Fitting a nanobody to a cold-shock protein

This site poses a mixed chemical problem: exposed aromatic rings, which suit greasy partners, lie beside charged and polar side chains that are costly to pull out of water. The target is a cold-shock protein from an unclassified Bradyrhizobium, and the binder is a nanobody, numbered sequentially along its chain. All structures and outcomes here are model predictions, not experimental results.

Target: MPIARVTFVNQNRGFGFLRPESERDADLFFPVSNVVTDFDSIEVGDRVDYETLHDDRKPVGRQSKAVAVRVIGR

Starting nanobody: QVKLEESGGGLVQAGGSLRLSCAASGRIFDNDIMGWFRQTPGKERELVAAIDTEEGEAHYADSVKGRFTISRDNAKSTVYLQMNSLKPEDTAVYYCAAIVIAKSPTYWGPGTQVTVSS

Structure prediction before any mutation:
Amino acid sequence: MPIARVTFVNQNRGFGFLRPESERDADLFFPVSNVVTDFDSIEVGDRVDYETLHDDRKPVGRQSKAVAVRVIGR
Amino acid sequence: QVKLEESGGGLVQAGGSLRLSCAASGRIFDNDIMGWFRQTPGKERELVAAIDTEEGEAHYADSVKGRFTISRDNAKSTVYLQMNSLKPEDTAVYYCAAIVIAKSPTYWGPGTQVTVSS
């Protein structure tokens, strides 16, 4: 499971951004609906694991968001 | 239906500037995150910059922070990426994206090539 830190959260709008711990991986958007733990408790600096959706035939539309975002530490 | 169309790409020398534009059709602009991604051959698309079209907050990849500025003109349903102090490593196809917060798939433009020569 890839690991990231939360770099931004807008609780009122229900989204945030992740910075993967791997230097090769780009920052990812995540909406509240993709958080499997309690979104209301997510804070900047939280350590998360996550998944990305990828479709080799259609790279458009699936590589912009993290899914299954789970807080695994502070 | 959502349609995104980029313009402003091209060839530029290192240290130069370009301004990309992305025109959106439809109503997604009001409540979405609009962004720019870039892709080089053999790599996945990477987020460059994003803006909350409602609140105006912007987010930048570390590699472009201080050099690139994302902005919006909601009246024209258009988002801009001002790219200054360009480096050869900024060479990529740049894609405009509409990222719907709730659940829908991200909508993408066809992309525009940016080439930065040394």

Each step alters the baseline, the best design so far. Changed residues always belong to the binder.

Step 1 makes Glu57Ile in CDR2 and Pro105Asp in CDR3. Glu57 rests on target Phe8, while Pro105 has no stable contact. What happens to complex formation?

Result: It is predicted to be favoured, and this becomes the baseline. The pose shifts, Ile57 has no steady partner, and Asp105 forms a salt bridge with target Lys58 despite lying near target Asp55. The framework also reaches target Glu23, so the gain has no single clear source.

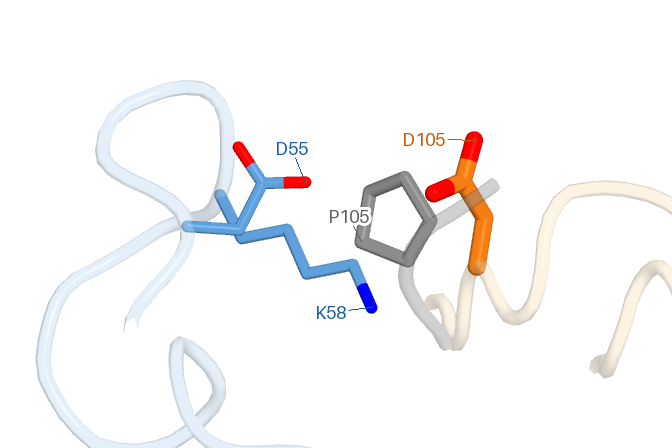
Pro105Asp near target Asp55 and Lys58, with the old binder laid onto the new pose, the old side chain gray, the new one orange and target residues blue. The close-ups each come from a single predicted structure, whose polar contacts are dashed; a bond that most other predictions lack is treated as absent in the text.

Step 2 tries Ala50Ile and Asp52Asn in CDR2. Ala50 sits against target Phe17, and Asp52 pairs with target Arg13. Would the binder hold more firmly?

Result: No, far less firmly in the prediction, so the baseline stays. No reliable pose emerges. Crowding at Phe17 or the missing charge could be responsible.

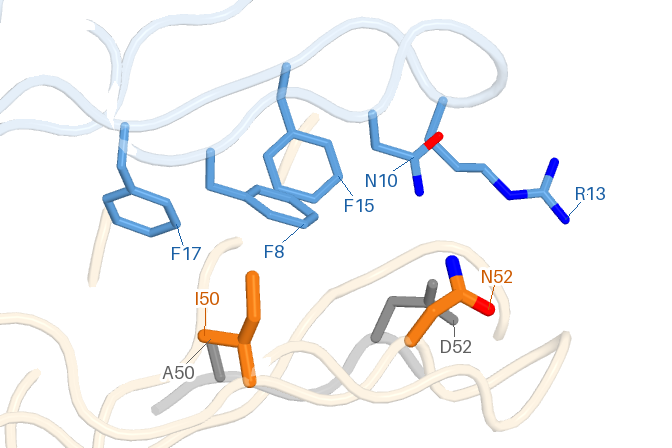
Ala50Ile and Asp52Asn with target Asn10, Arg13, Phe15 and Phe17.

Step 3 combines Asp32Thr and Ile33Val in CDR1 with Glu54Gly and Glu55Asp in CDR2. Asp32 and Glu54 form salt bridges with target Arg13, Ile33 touches Phe15 and Phe29, and Glu55 grazes the loop around Arg13. Does binding get better or worse?

Result: Better, the model predicts, and all four changes carry forward. Thr32 and Gly54 give up their salt bridges, but Asp55 hydrogen-bonds to target Asn10 and leans on Arg13. Val33 meets target Phe15 and Phe17, and Ile57 settles on Phe8. Placing acids well may matter more than having many.

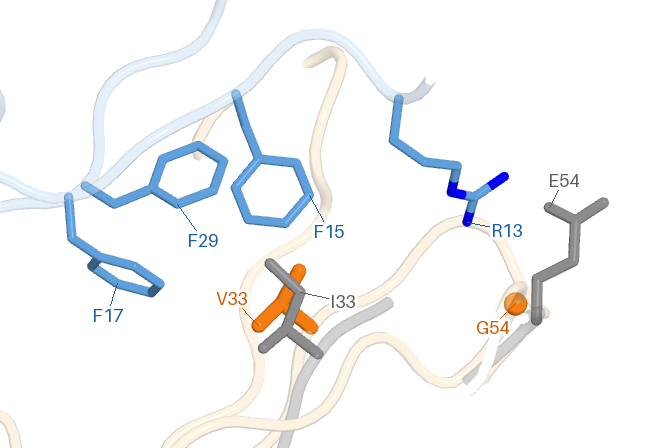
Ile33Val and Glu54Gly with target Arg13, Phe15, Phe17 and Phe29.

Step 4 makes Lys103Thr and Ser104Ala in CDR3. Lys103 brushes target Lys65, and Ser104 lies on Phe29 and Pro31. Does the binder hold on any differently?

Result: Yes, it is predicted to hold better, giving a new baseline. Thr103 makes a backbone hydrogen bond with target Lys65, and Ala104 nestles among Phe29, Pro31 and Lys65. Removing a positive charge near lysine and a hydroxyl from a nonpolar patch could both help.

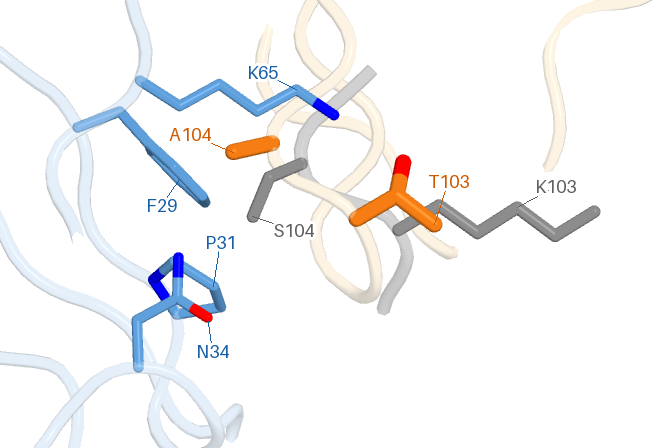
Ser104Ala and Lys103Thr with target Phe29, Pro31 and Lys65.

Step 5 brings Phe29Ser and Asn31Asp to CDR1 and Ala58Thr to CDR2. Of the old residues, only Asn31 skims the target, at Arg13. How does complex formation respond?

Result: It is predicted to be favoured, and the baseline takes all three. Ser29 has no lasting contact, Asp31 skims target Arg13 and Thr58 just reaches Phe8. These contacts do not explain the gain.

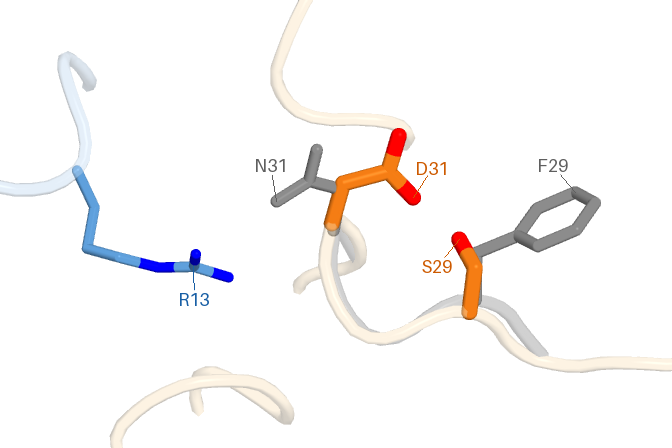
Asn31Asp and Phe29Ser with target Arg13.

Step 6 restores starting residues through Asp31Asn, Asp55Glu, Ile57Glu and Ala104Ser. On the target, Asp31 grazes Arg13, Asp55 engages Asn10 and Arg13, Ile57 covers Phe8, and Ala104 meets Phe29, Pro31 and Lys65. Would the grip be firmer?

Result: No, the modelled grip is weaker, and the baseline stands. Glu57 takes over the bond to target Asn10 from position 55, and Ser104 loses Pro31. Polar groups may suit the surfaces at Phe8 and Pro31 less well.

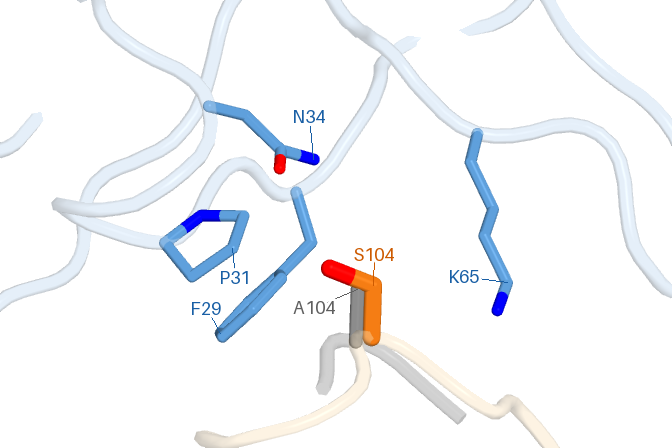
Ala104Ser with target Phe29, Pro31 and Lys65.

Step 7 alters CDR2 with Ala50Arg, Asp52Gln, Gly54Glu and His59Trp. Ala50 touches target Phe17, Asp52 holds Arg13 and Phe15, Gly54 skirts Arg13, and His59 lies on Thr7 and Phe8. Is binding better or worse?

Result: Much worse, most likely, so nothing is kept. Arg50 stretches to target Phe8, Trp59 loses Thr7, and Gln52 bonds to Asn10 in place of Asp55. Glu54 pairs with target Arg13, which apparently cannot offset the added bulk and the loss of Asp52.

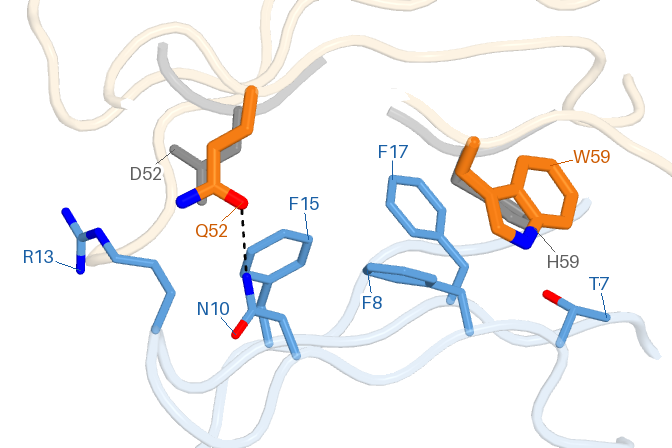
Asp52Gln and His59Trp with target Thr7, Phe8, Asn10, Arg13 and Phe15.

Step 8 swaps in Val33Ala, Asp52Leu, Ile57Val and Asp105Gly. The old residues meet target Phe15 and Phe17, Arg13 and Phe15, Phe8, and Lys65, respectively. Does the hold change?

Result: Yes, it is predicted to loosen greatly, and the baseline remains. Ala33 and Val57 fall away from their rings, while Leu52 and Gly105 cannot form the salt bridges the aspartates made. Packing and charge pairing probably both suffer.

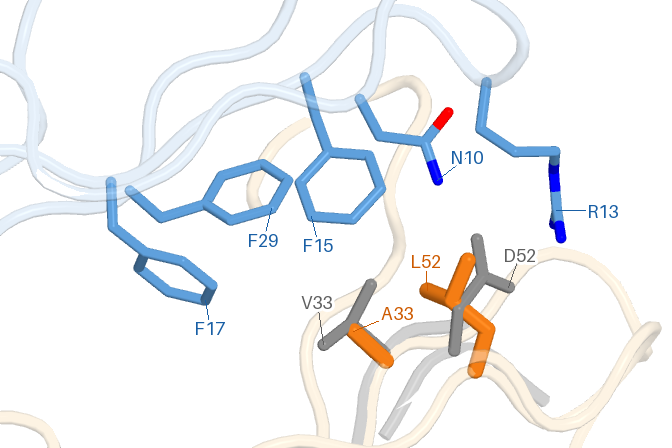
Asp52Leu and Val33Ala with target Arg13, Phe15 and Phe17.

Step 9 makes Ile99Leu and Ile101Val in CDR3. Both isoleucines press on target Phe29, with Ile99 also on Phe17 and Ile101 on Phe15. What is the effect on complex formation?

Result: It is predicted to be disfavoured, and both isoleucines stay. The replacements reach the same rings, but binder Val33 loses target Phe17 and Thr103 its bond to Lys65. Exact shape seems to matter beyond greasiness.

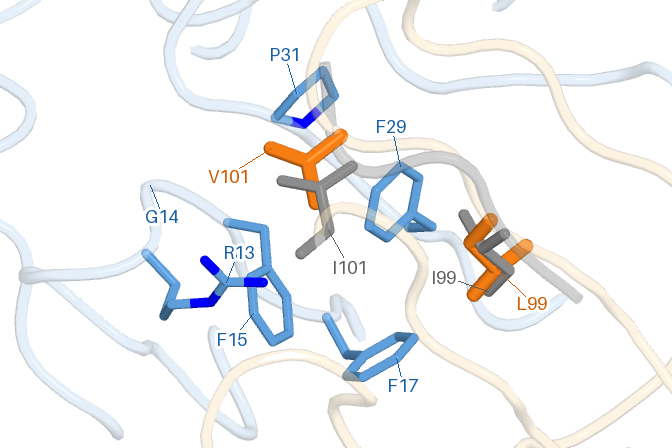
Ile101Val and Ile99Leu with target Phe15, Phe17 and Phe29.

Step 10 pairs Asp52Gly with Ile57Glu. Asp52 contacts target Arg13 and Phe15, and Ile57 contacts Phe8. Would this version hold more firmly?

Result: No, less firmly by prediction, and it is dropped. Glu57 keeps target Phe8 and bonds to Asn10, but Gly52 has no steady contact and Asp55 slips off Arg13. The weakened hold on that arginine is a plausible cause.

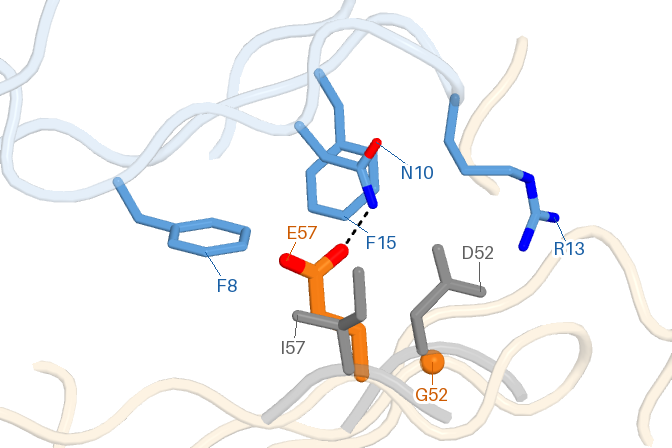
Ile57Glu and Asp52Gly with target Phe8, Asn10, Arg13 and Phe15.

Step 11 makes Asp55Glu, His59Ile and Ile99Pro. Asp55 meets target Asn10 and Arg13, His59 meets Thr7 and Phe8, and Ile99 spans Phe17 and Phe29. Does binding improve or decline?

Result: It most likely declines, leaving the baseline in place. Glu55 keeps the same partners and Ile59 gains target Phe15 and Phe17 while losing Thr7. Pro99 and Val33 both lose Phe17, and proline may also strain CDR3.

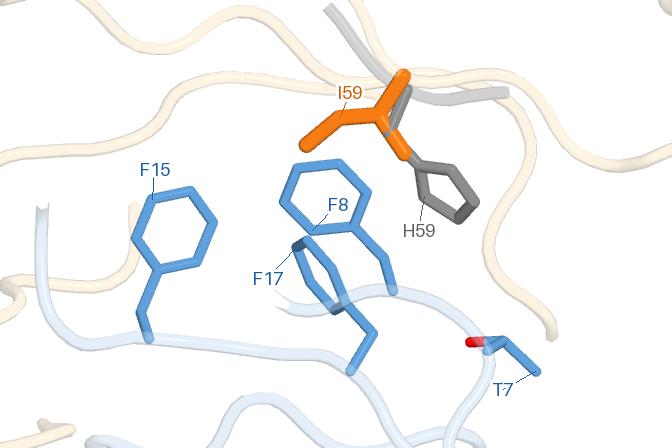
His59Ile with target Thr7, Phe8, Phe15 and Phe17.

Step 12 introduces Val33Trp and Ala104Trp. Val33 sits on target Phe15 and Phe17, and Ala104 on Phe29, Pro31 and Lys65. Is the hold any different?

Result: Yes, the computed hold is far weaker, so neither is adopted. Both tryptophans reach target rings, but Trp104 loses Lys65, and binder Ala50, Asp52 and Asp55 shed contacts. The large side chains probably prop the surfaces apart.

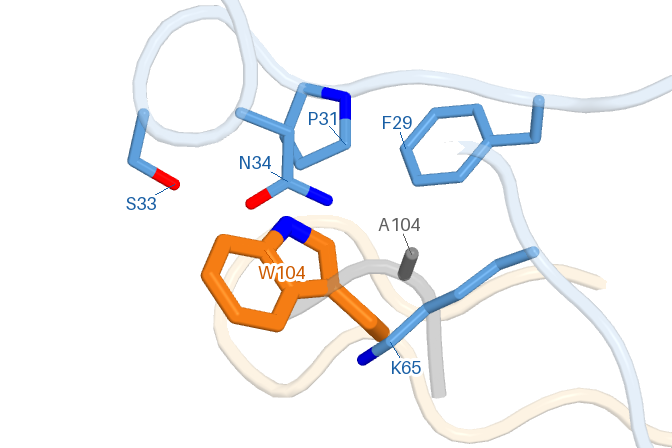
Ala104Trp with target Phe29, Pro31 and Lys65.

Step 13 makes Asp30Ile in CDR1, with Asp55Gly, Ile101Leu and Thr106Val. Asp30 has a backbone hydrogen bond with target Arg13, Asp55 engages Asn10 and Arg13, Ile101 covers Phe15 and Phe29, and Thr106 grazes Lys58. How does complex formation fare?

Result: It is predicted to be strongly disfavoured, and the baseline holds. Ile30 keeps the backbone bond, Leu101 adds target Arg13 and Val106 finds Gln63, but Gly55 loses Asn10. Stripping these acids from around Arg13 may be the cost.

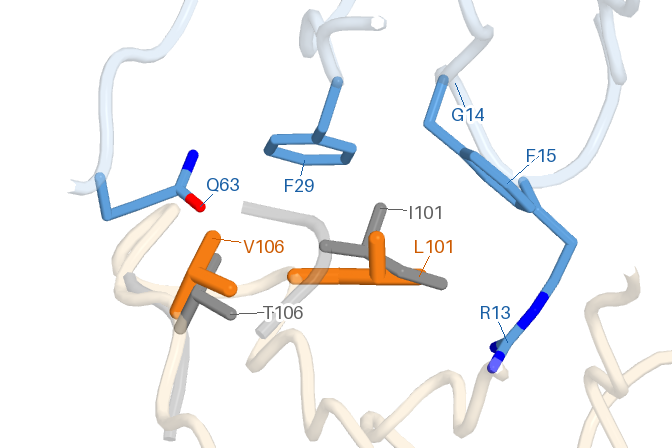
Ile101Leu and Thr106Val with target Arg13, Phe15, Phe29 and Gln63.

Step 14 tries Gly54Leu, Ile99Ala, Ile101Lys and Thr106Ile. Gly54 and Thr106 only brush target Arg13 and Lys58, while the isoleucines cover Phe15, Phe17 and Phe29. Would the binder grip more firmly?

Result: No, much less firmly in the model, and the baseline is unchanged. Leu54 and Ile106 gain contacts, but Ala99 loses target Phe17. Lys101 bonds to the backbone of Arg13 while bringing like charges together, which probably hurts.

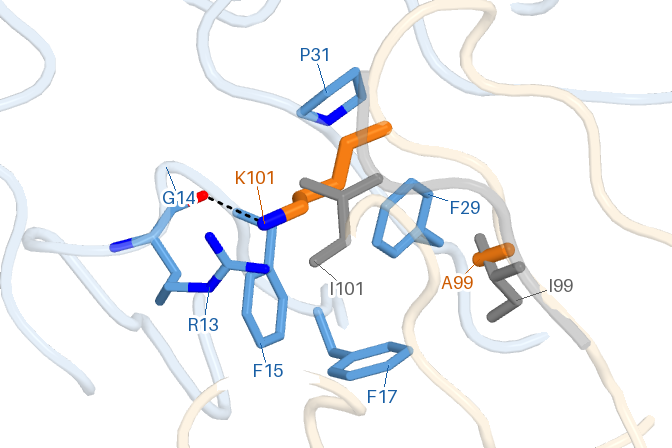
Ile101Lys and Ile99Ala with target Arg13, Phe15, Phe17 and Phe29.

Step 15 combines Asp52Trp, Asp55Trp and Ala104Asp. Both aspartates flank target Arg13, and Ala104 lies against Phe29, Pro31 and Lys65. Is binding better or worse?

Result: Far worse, the model expects, so the changes are discarded. Trp52 touches target Arg13 without a salt bridge, and Trp55 finds no stable partner. Asp104 keeps its neighbours but puts a charge on a largely nonpolar patch, a likely penalty.

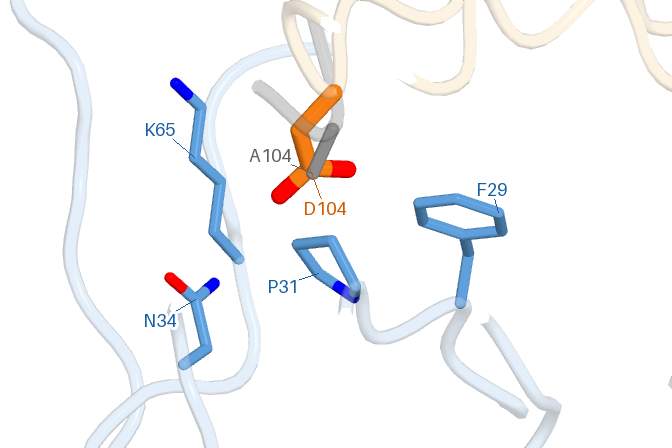
Ala104Asp with target Phe29, Pro31 and Lys65.

Step 16 makes Asp30Glu, Val33Lys and Val100Ile. Asp30 has its backbone bond with target Arg13, Val33 rests on Phe15 and Phe17, and Val100 skims Phe29. Does the hold differ?

Result: Yes, it is predicted to weaken sharply, and the baseline stays. Each new residue keeps the old partners, though binder Arg45 leaves target Arg62. Burying the charge of Lys33 against aromatic rings is a plausible problem.

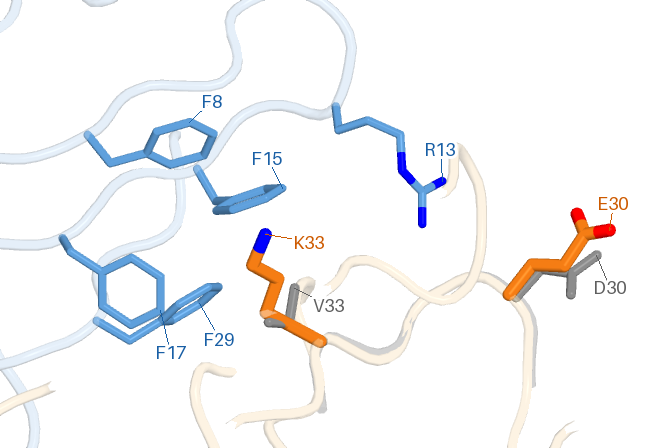
Val33Lys and Asp30Glu with target Arg13, Phe15 and Phe17.

The best design is the baseline from step 5, carrying the changes of steps 1, 3, 4 and 5. It is predicted to bind far better than the start, with a confidently modelled interface.

Final nanobody: QVKLEESGGGLVQAGGSLRLSCAASGRISDDTVMGWFRQTPGKERELVAAIDTGDGITHYADSVKGRFTISRDNAKSTVYLQMNSLKPEDTAVYYCAAIVIATADTYWGPGTQVTVSS

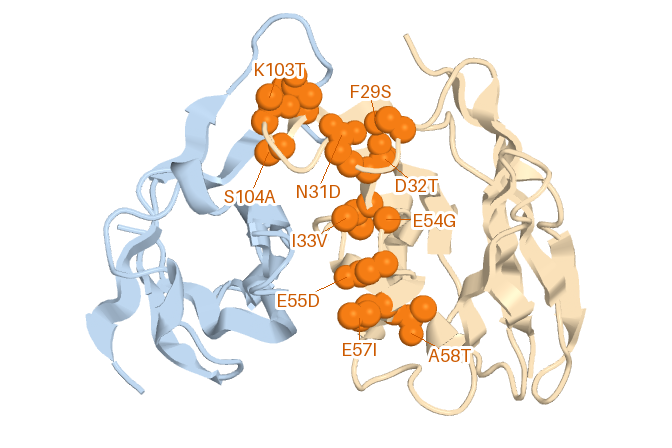
The whole final complex, with the target pale blue, the binder pale orange and side chains that differ from the start as orange spheres.

What does this target want? Because changes came in groups, individual roles are inferences. The predictions favour compact nonpolar side chains over the target's aromatic face: Val33, Ala50, Ile99 and Ile101 on Phe15, Phe17 and Phe29, Ala104 by Pro31, and Ile57 with His59 at Phe8. At the rim they favour short acids, with binder Asp52 and Asp55 serving target Arg13 and Asn10, and Asp105 pairing with Lys65 alongside the backbone bond from Thr103. Framework residues 44, 45 and 47 add contacts along target Arg24 to Asp27. The predictions argue against bulk or charge at binder positions 33, 50 and 104, reshaping the isoleucines at 99 and 101, and replacing Asp52 or Asp55.